# Shaping a minibinder against Cmr5

The target is Cmr5, a CRISPR type III-B/RAMP module-associated protein from Caloranaerobacter azorensis, possibly represented here by a single domain.

Target sequence: MVYVVLIKWVIQMSSRRISHYIVKCMEVLDNINSEDNIVDNEGRIPREFNGYISSFGACIIQNGLLPAVAFFENKNANSQQDRRKLMKIILKVLDEETKENSLFQYLLKNKSEEKILRKEIINIVIALQQVIRTYELV

Starting binder, 65 residues: SLSKEEVLKKAWEIFEDARDFLKKVDDDDEEFKENIEEFEQLMDLIKNNPDEFWEKFKEALEELQ

This is the structural model for those sequences.
């Protein structure tokens, strides 16, 4: 509850891209299919996703956008929760109408815009970090 | 539970984490610089005028009800 009020206050105080993506992240988490969602049937998010989104942000900085997305879309990863769900959520936030199945394929198809997309995804990472904190973590 | 101390701590953590991440990105991007400044202004408000931050937060909370 406290984080929900703080986030809504930030939205009212800022017109930046981060505020725009906070709204879109909340809409995506409310509307995405349950099998792709990080929010469970009781409206809670596994605590590991808080760490995973931070690790994704760090990975972008250290290794670049495409390697970070590839690493997080690895279906053979040894992680407690399915990190690929974060990549699907980010894709829907970035382009709700896309026909692409994965963020990696989306980035390859739009490689000429990679610099712009990197900037947008960085803003989405910040927004998603804040939005995840508005949920009860389990 | 909406204690003043808990709200100020959680707000600081949110703003600090966002500010720190953008600084580590270290892109020469005007929008990122503006976002850093905005988060630092919010953190300065918490540090220097926590009662003002708390009153504005309570006003926002009342608007949600």

The site has a largely hydrophobic stretch on the target's N-terminal helix, including V2, V5, L6 and W9, and another nonpolar patch around target I61, I122 and I126. Basic target residues, among them R16, R118, K119 and R133, lie alongside. The binder meets this surface with three helices.

Every structure and binding outcome here is a computed estimate, with no measurement behind it. Each design is built on, and compared with, the parent sequence, meaning the best so far. Residues belong to the binder unless marked as the target's.

## Helices 1 and 2

Briefly, what do K10F, E31W and F32Y together do to binding?

Result: They are predicted to impair it severely. In the parent sequence, K10 lies against target V2 and Y3, F32 rests on target K119 and I122, and E31 both pairs with target K119 and hydrogen-bonds to the backbone of target R17. Tryptophan cannot replace that charge, but the variant finds no reliable placement, so no single swap can be blamed.

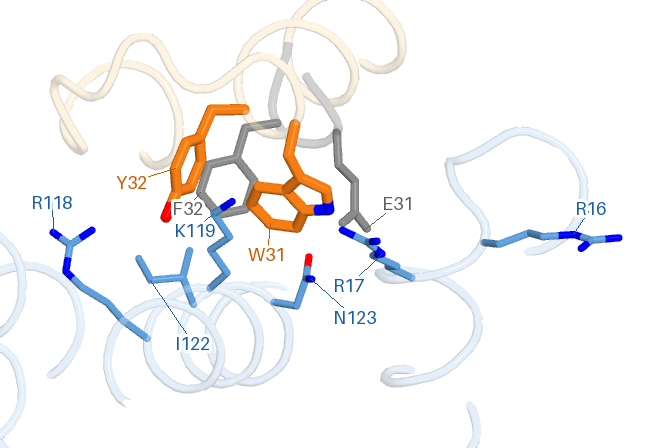
E31W and F32Y near target R16, R17, K119 and I122, with old side chains gray, new ones orange and target residues blue. Each close-up shows one of several predicted models, with close polar atoms joined by dashes; some don't hold up in repeat predictions, and the text doesn't count them.

## Along the target's N-terminal helix

Could A60I boost the binder's affinity for the target?

Result: Yes, it is predicted to boost binding. On helix 3, alanine reaches only target W9, whereas isoleucine also meets target V5 and K8. The larger hydrocarbon probably fills space that a methyl group leaves open. E38 and L42 also pick up target M13. A60I joins the parent sequence.

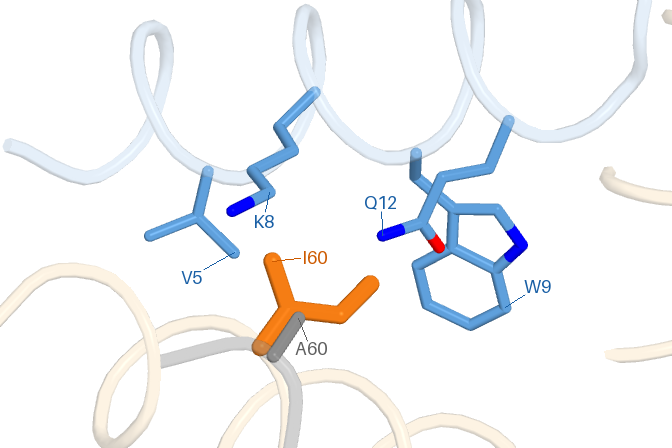
A60I beside target V5, K8, W9 and Q12.

Is complex formation favoured or disfavoured by L2M with F39L?

Result: Disfavoured, according to the prediction. In the opening loop, methionine keeps leucine's contact with target V2 and adds target M1. On helix 2, however, L39 no longer holds target I18 as phenylalanine does. The missing ring is a plausible cause, though neither swap is tested alone.

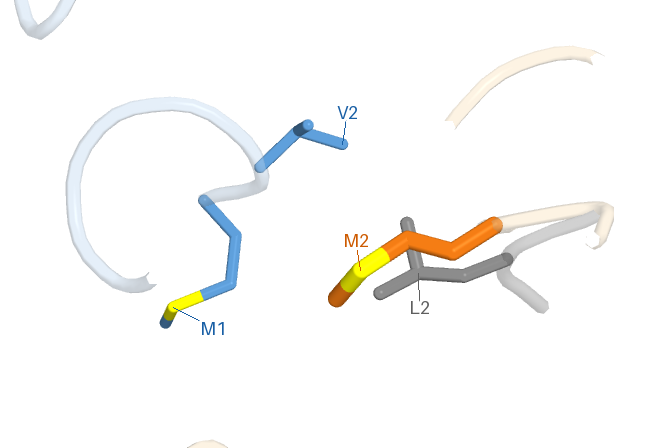
L2M next to target M1 and V2.

Does the design with L45V, F53Y and L61T hold the target more tightly?

Result: Seemingly not; its modelled grip loosens sharply. Position 45 on helix 2 lets go of target W9. On helix 3, position 53 loses target L6 and position 61 loses target M1. Each swap shortens a side chain, adds a hydroxyl or does both, which may suit this greasy surface poorly.

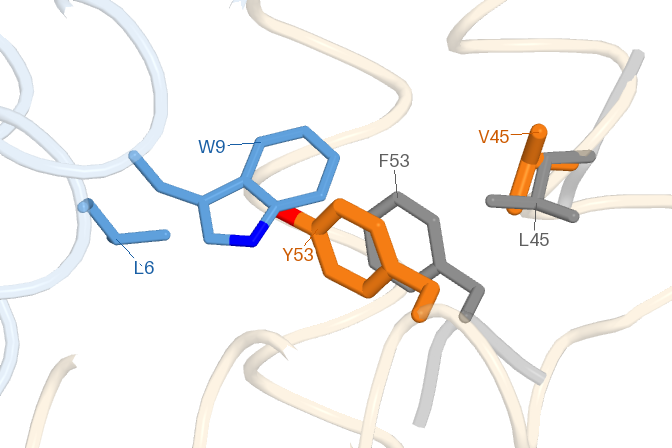
F53Y and L45V around target L6 and W9.

Would K10V, F32L and L61V hurt how this binder sticks to the target?

Result: Yes, they are predicted to hurt badly. A side chain shrinks on each helix, where K10 covers target V2 and Y3, F32 covers target K119 and I122, and L61 covers target M1 and V5. No trustworthy arrangement of the complex emerges, so the new contacts are unknown.

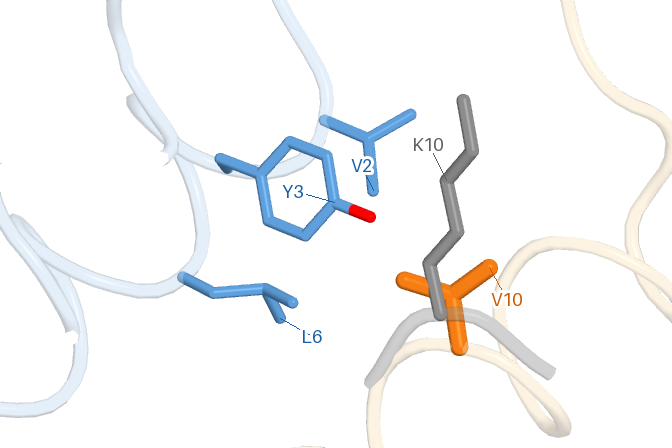
K10V near target V2, Y3 and L6.

## The patch around target I122

What does F32L alone do to binding?

Result: It impairs predicted binding. Leucine makes no lasting contact where phenylalanine leans on target K119 and I122, and neighbouring E31 loses its hydrogen bond to the backbone of target R17. Both side chains are hydrophobic, so the ring's reach and flat face seem to be what matter.

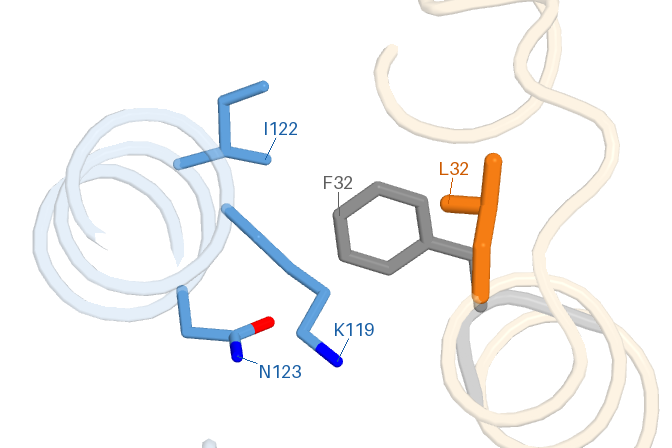
F32L facing target K119, I122 and N123.

Could F21Y with V25A raise the binder's affinity?

Result: Yes, computed binding improves. On helix 1, Y21 keeps the ring's contacts with target G57, I61, I122, V125 and I126, and adds a hydrogen bond to the backbone of target G57. A25 stays on target I122, gives up target I61 in this structure, and bonds through its backbone to target R118. This design cannot separate the two swaps, and both enter the parent sequence.

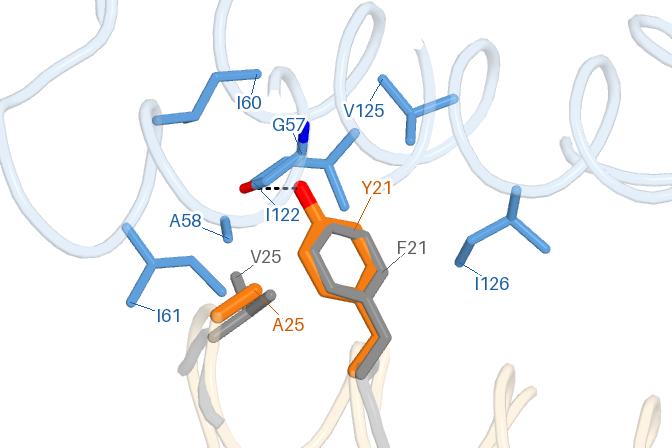
F21Y and V25A among target G57, I61, I122, V125 and I126.

## Helix 3 and the loop after helix 1

Is complex formation favoured or disfavoured by F57Y?

Result: Strongly disfavoured, by the prediction. F57 sits against target V2, V5 and L6, while tyrosine touches target V5 and W9. Helix 1 suffers too, as V7 and K10 lose target V2 and A11 loses target L6. Burying a hydroxyl without a partner is costly, and here it may push the ring out of place.

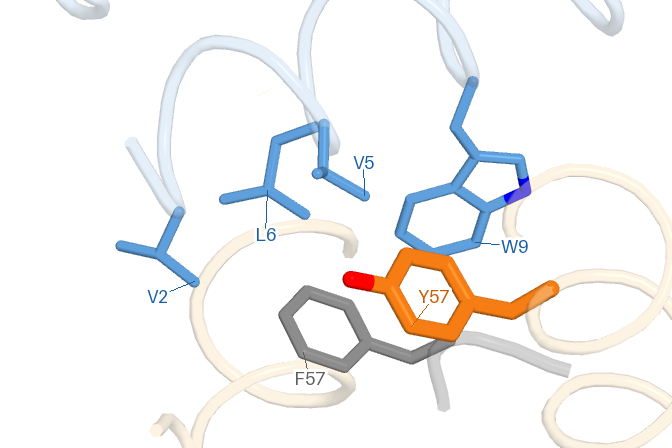
F57Y with target V2, V5, L6 and W9.

Does the D29G variant hold on to the target more tightly?

Result: Seemingly not; its predicted grip is far looser. From the loop, D29 forms a salt bridge with target K119, whereas glycine keeps no stable contact. New interactions, D27 with target R118 and E31 with target K119, apparently fail to compensate. Both the lost charge and a floppier loop could contribute.

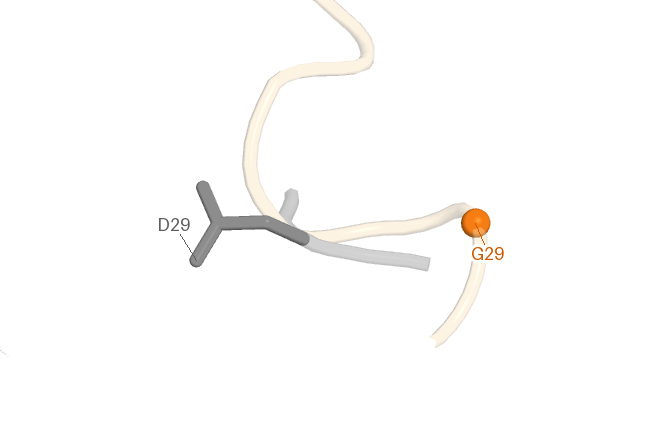
D29G, with the old binder laid onto the new pose and no target residue close enough to draw.

## Across the faces of helices 1 and 2

Would K10A, Y21F and N35E hurt how the binder sticks?

Result: Yes, they are expected to hurt. A10 only grazes target V2, Y3 and L6, the first two of which lysine covers. F21 retains the ring's packing without the bond to target G57, and E35 touches target I18 just as asparagine does. The cost cannot be assigned from this design alone.

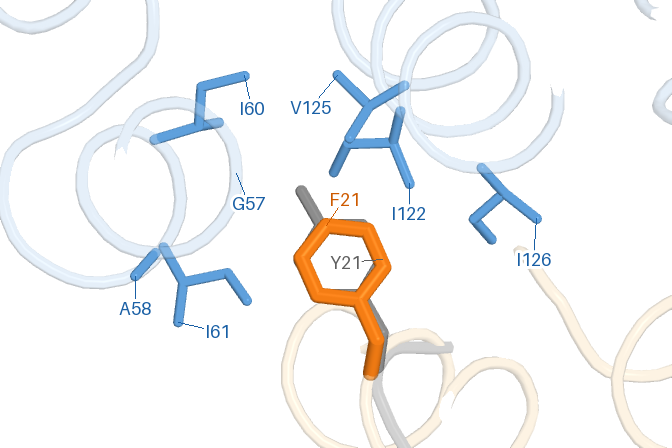
Y21F beside target G57, I61, I122 and I126.

And what do K10A, Y21F and K56Q do to binding?

Result: Little or nothing, as modelled. A10 keeps target Y3 but not target V2, F21 again lacks the hydrogen bond, and Q56 on helix 3 rests on target W9 as lysine does. The swaps shared with the previous design are tolerated here, which casts suspicion on N35E. The parent sequence stays.

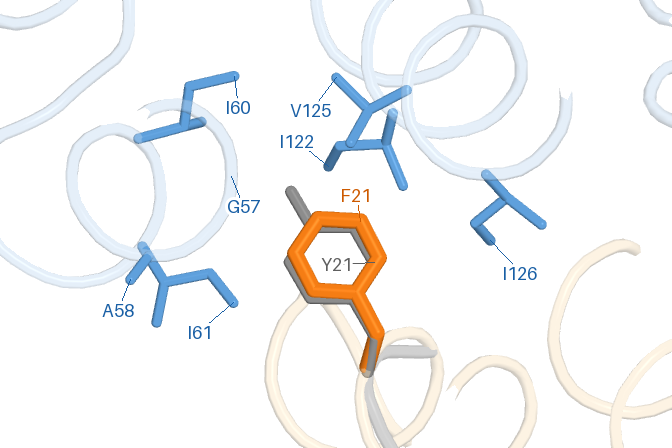
Y21F amid target G57, A58, I60, I61 and V125.

Could D17V, A18L and E38Q boost affinity for the target?

Result: No, predicted binding falls steeply. Position 17 loses its faint contact with target R133. L18 presses on target I126, which alanine merely brushes, and Q38 stays beside target M13 and S15. Meanwhile V7 loses target V2, and I14 loses target L6 and R133. Added bulk at 18 might lever helix 1 away, but no design isolates that swap.

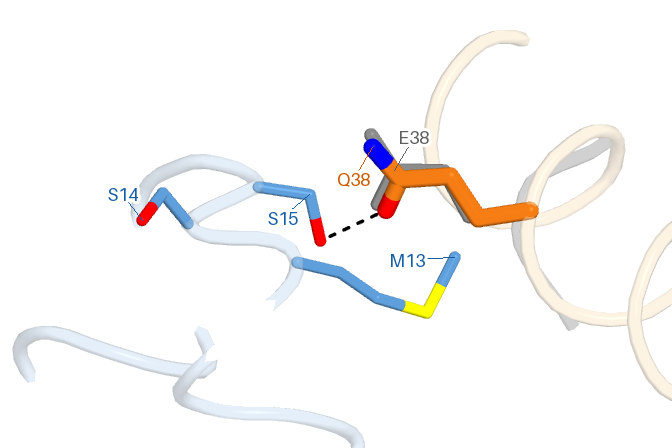
E38Q alongside target M13, S14 and S15.

Is complex formation favoured or disfavoured by L42M?

Result: Neither; it is predicted to be about the same. This helix 2 position contacts target W9 and M13 with either side chain, although E38 slips off target M13. Flexible and similar in size, methionine seems a fair substitute for leucine. The parent sequence keeps L42.

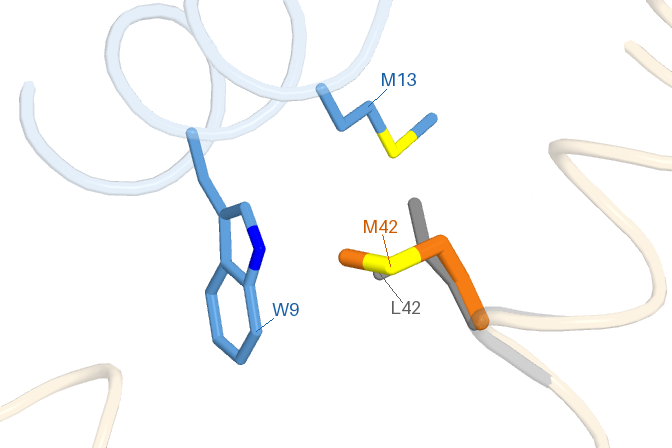
L42M against target W9 and M13.

Does the design with only Y21F hold the target more tightly?

Result: Seemingly not; its computed grip stays similar. The hydrogen bond to target G57 disappears while the ring keeps all its neighbours. The hydroxyl therefore appears dispensable, which points to V25A as the source of the earlier gain. A hydrogen bond may add little when it merely replaces one to water. Y21 remains in the parent sequence.

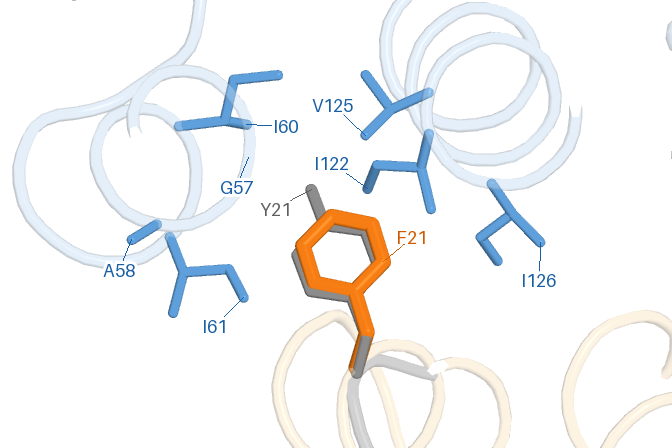
Y21F surrounded by target G57, I61, I122, V125 and I126.

Would N35E by itself hurt how the binder sticks?

Result: Yes, it is predicted to hurt. Both side chains touch target I18, so the local contact does not explain why. Farther away, V7 loses target V2, Y21 loses target V125 and D29 stops packing against target K119, while D27 pairs with target R118. Another negative charge among E31, E34 and E38 may unsettle helix 2.

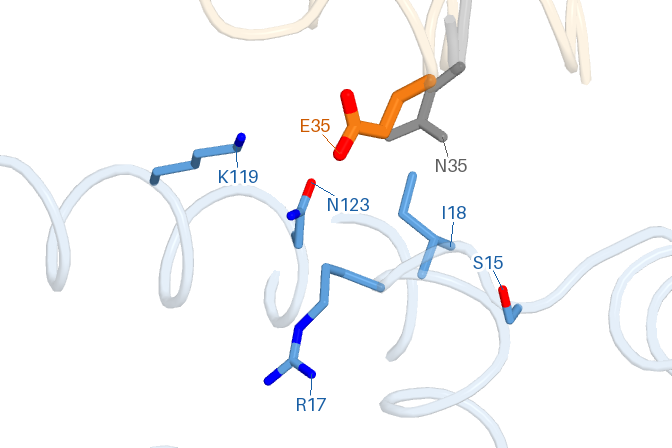
N35E near target S15, R17, I18, K119 and N123.

Briefly, what do I14L, E38D and L42M do to binding?

Result: They are predicted to improve it. On helix 1, L14 keeps target Y3, L6 and R133 and adds target Q130. On helix 2, D38 trades a hydrogen bond to the backbone of target S15 for a salt bridge with target R16, which E34 now engages too. M42 still covers target W9 and M13. Since L42M alone changes little, the gain probably involves leucine's shape, the new charge pairing, or both. All three swaps enter the parent sequence.

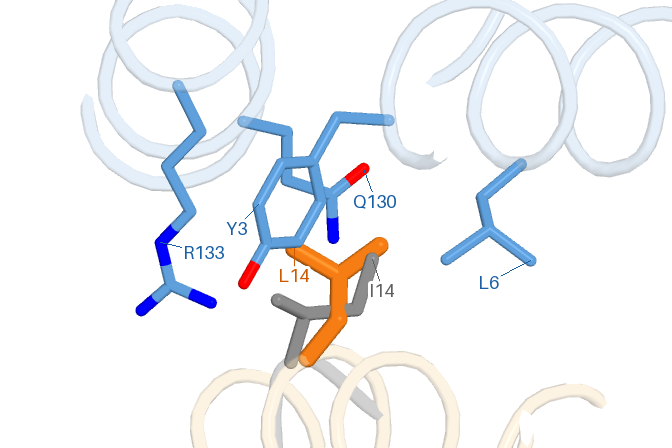
I14L between target Y3, L6, Q130 and R133.

Could Y21E, E31R and E34L strengthen binding?

Result: No, binding is expected to drop drastically, and the binder cannot be placed with any certainty. Y21E puts a charge where a ring covers the nonpolar patch around target I122. E31R brings a positive group near target R17, and E34L removes a salt bridge to target R16. Any of these could contribute.

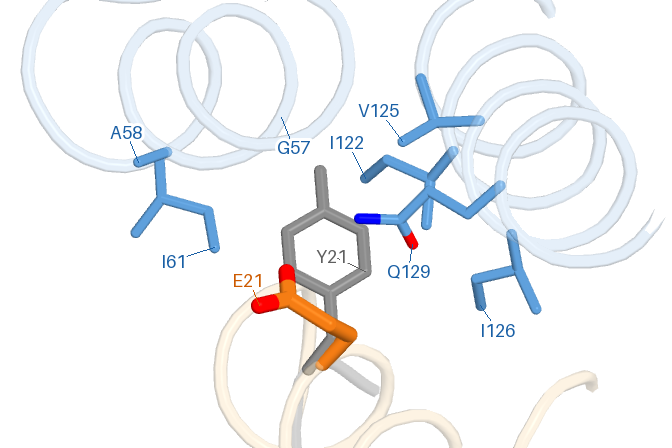
Y21E, with the variant laid onto the earlier design's pose, near target G57, I61, I122, I126 and Q129.

## Helix 3 at the target's N-terminus

Is complex formation favoured or disfavoured by L61A?

Result: Neither; the prediction hardly moves. Leucine touches target M1 and V5, and alanine keeps only the latter. The backbone bond from A25 to target R118 also goes, suggesting that neither lost contact is essential. The parent sequence keeps L61.

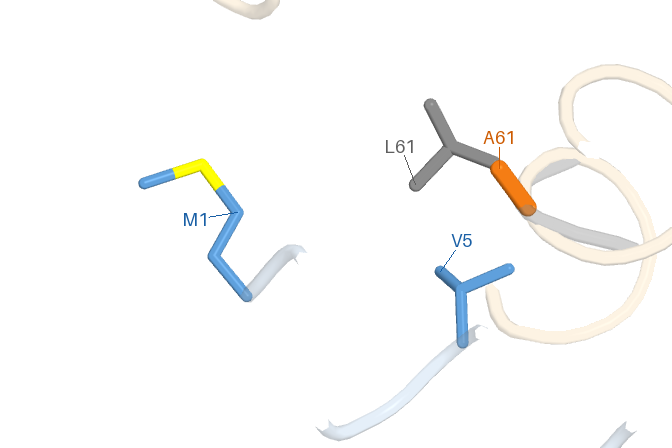
L61A beside target M1 and V5.

## The whole interface

The best design carries I14L, F21Y, V25A, E38D, L42M and A60I. It is predicted to bind far better than the starting binder, with a confidently modelled interface.

Final sequence: SLSKEEVLKKAWELFEDARDYLKKADDDDEEFKENIEDFEQMMDLIKNNPDEFWEKFKEILEELQ

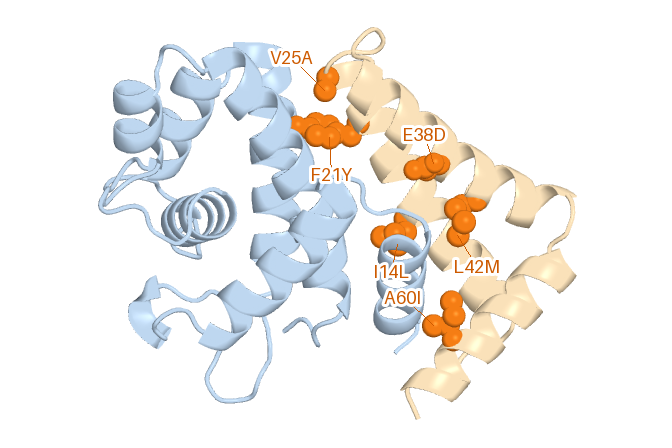
The final complex, with the target pale blue, the binder pale orange and side chains that differ from the start as orange spheres.

So what does Cmr5 want from a binder? Along its N-terminal helix, the predictions favour hydrophobic cover: isoleucine over alanine at 60, phenylalanine over tyrosine at 57, and either leucine or methionine at 42. L45 and F53 complete the packing around target W9, though they are changed only in combination. Position 61 tolerates alanine.

Around target I122, they favour phenylalanine at 32, a small residue at 25 and an aromatic ring at 21, with or without a hydroxyl. Toward the basic residues, they favour well-placed acids: D29 against target K119, and E34 and D38 against target R16. The support for D38, like that for L14, comes from a combined design.

The predictions argue against adding a hydroxyl at 57, trimming the ring at 32 to leucine, or putting glycine at 29. Nor is negative charge welcome everywhere, since position 35 fares better as neutral asparagine than as glutamate.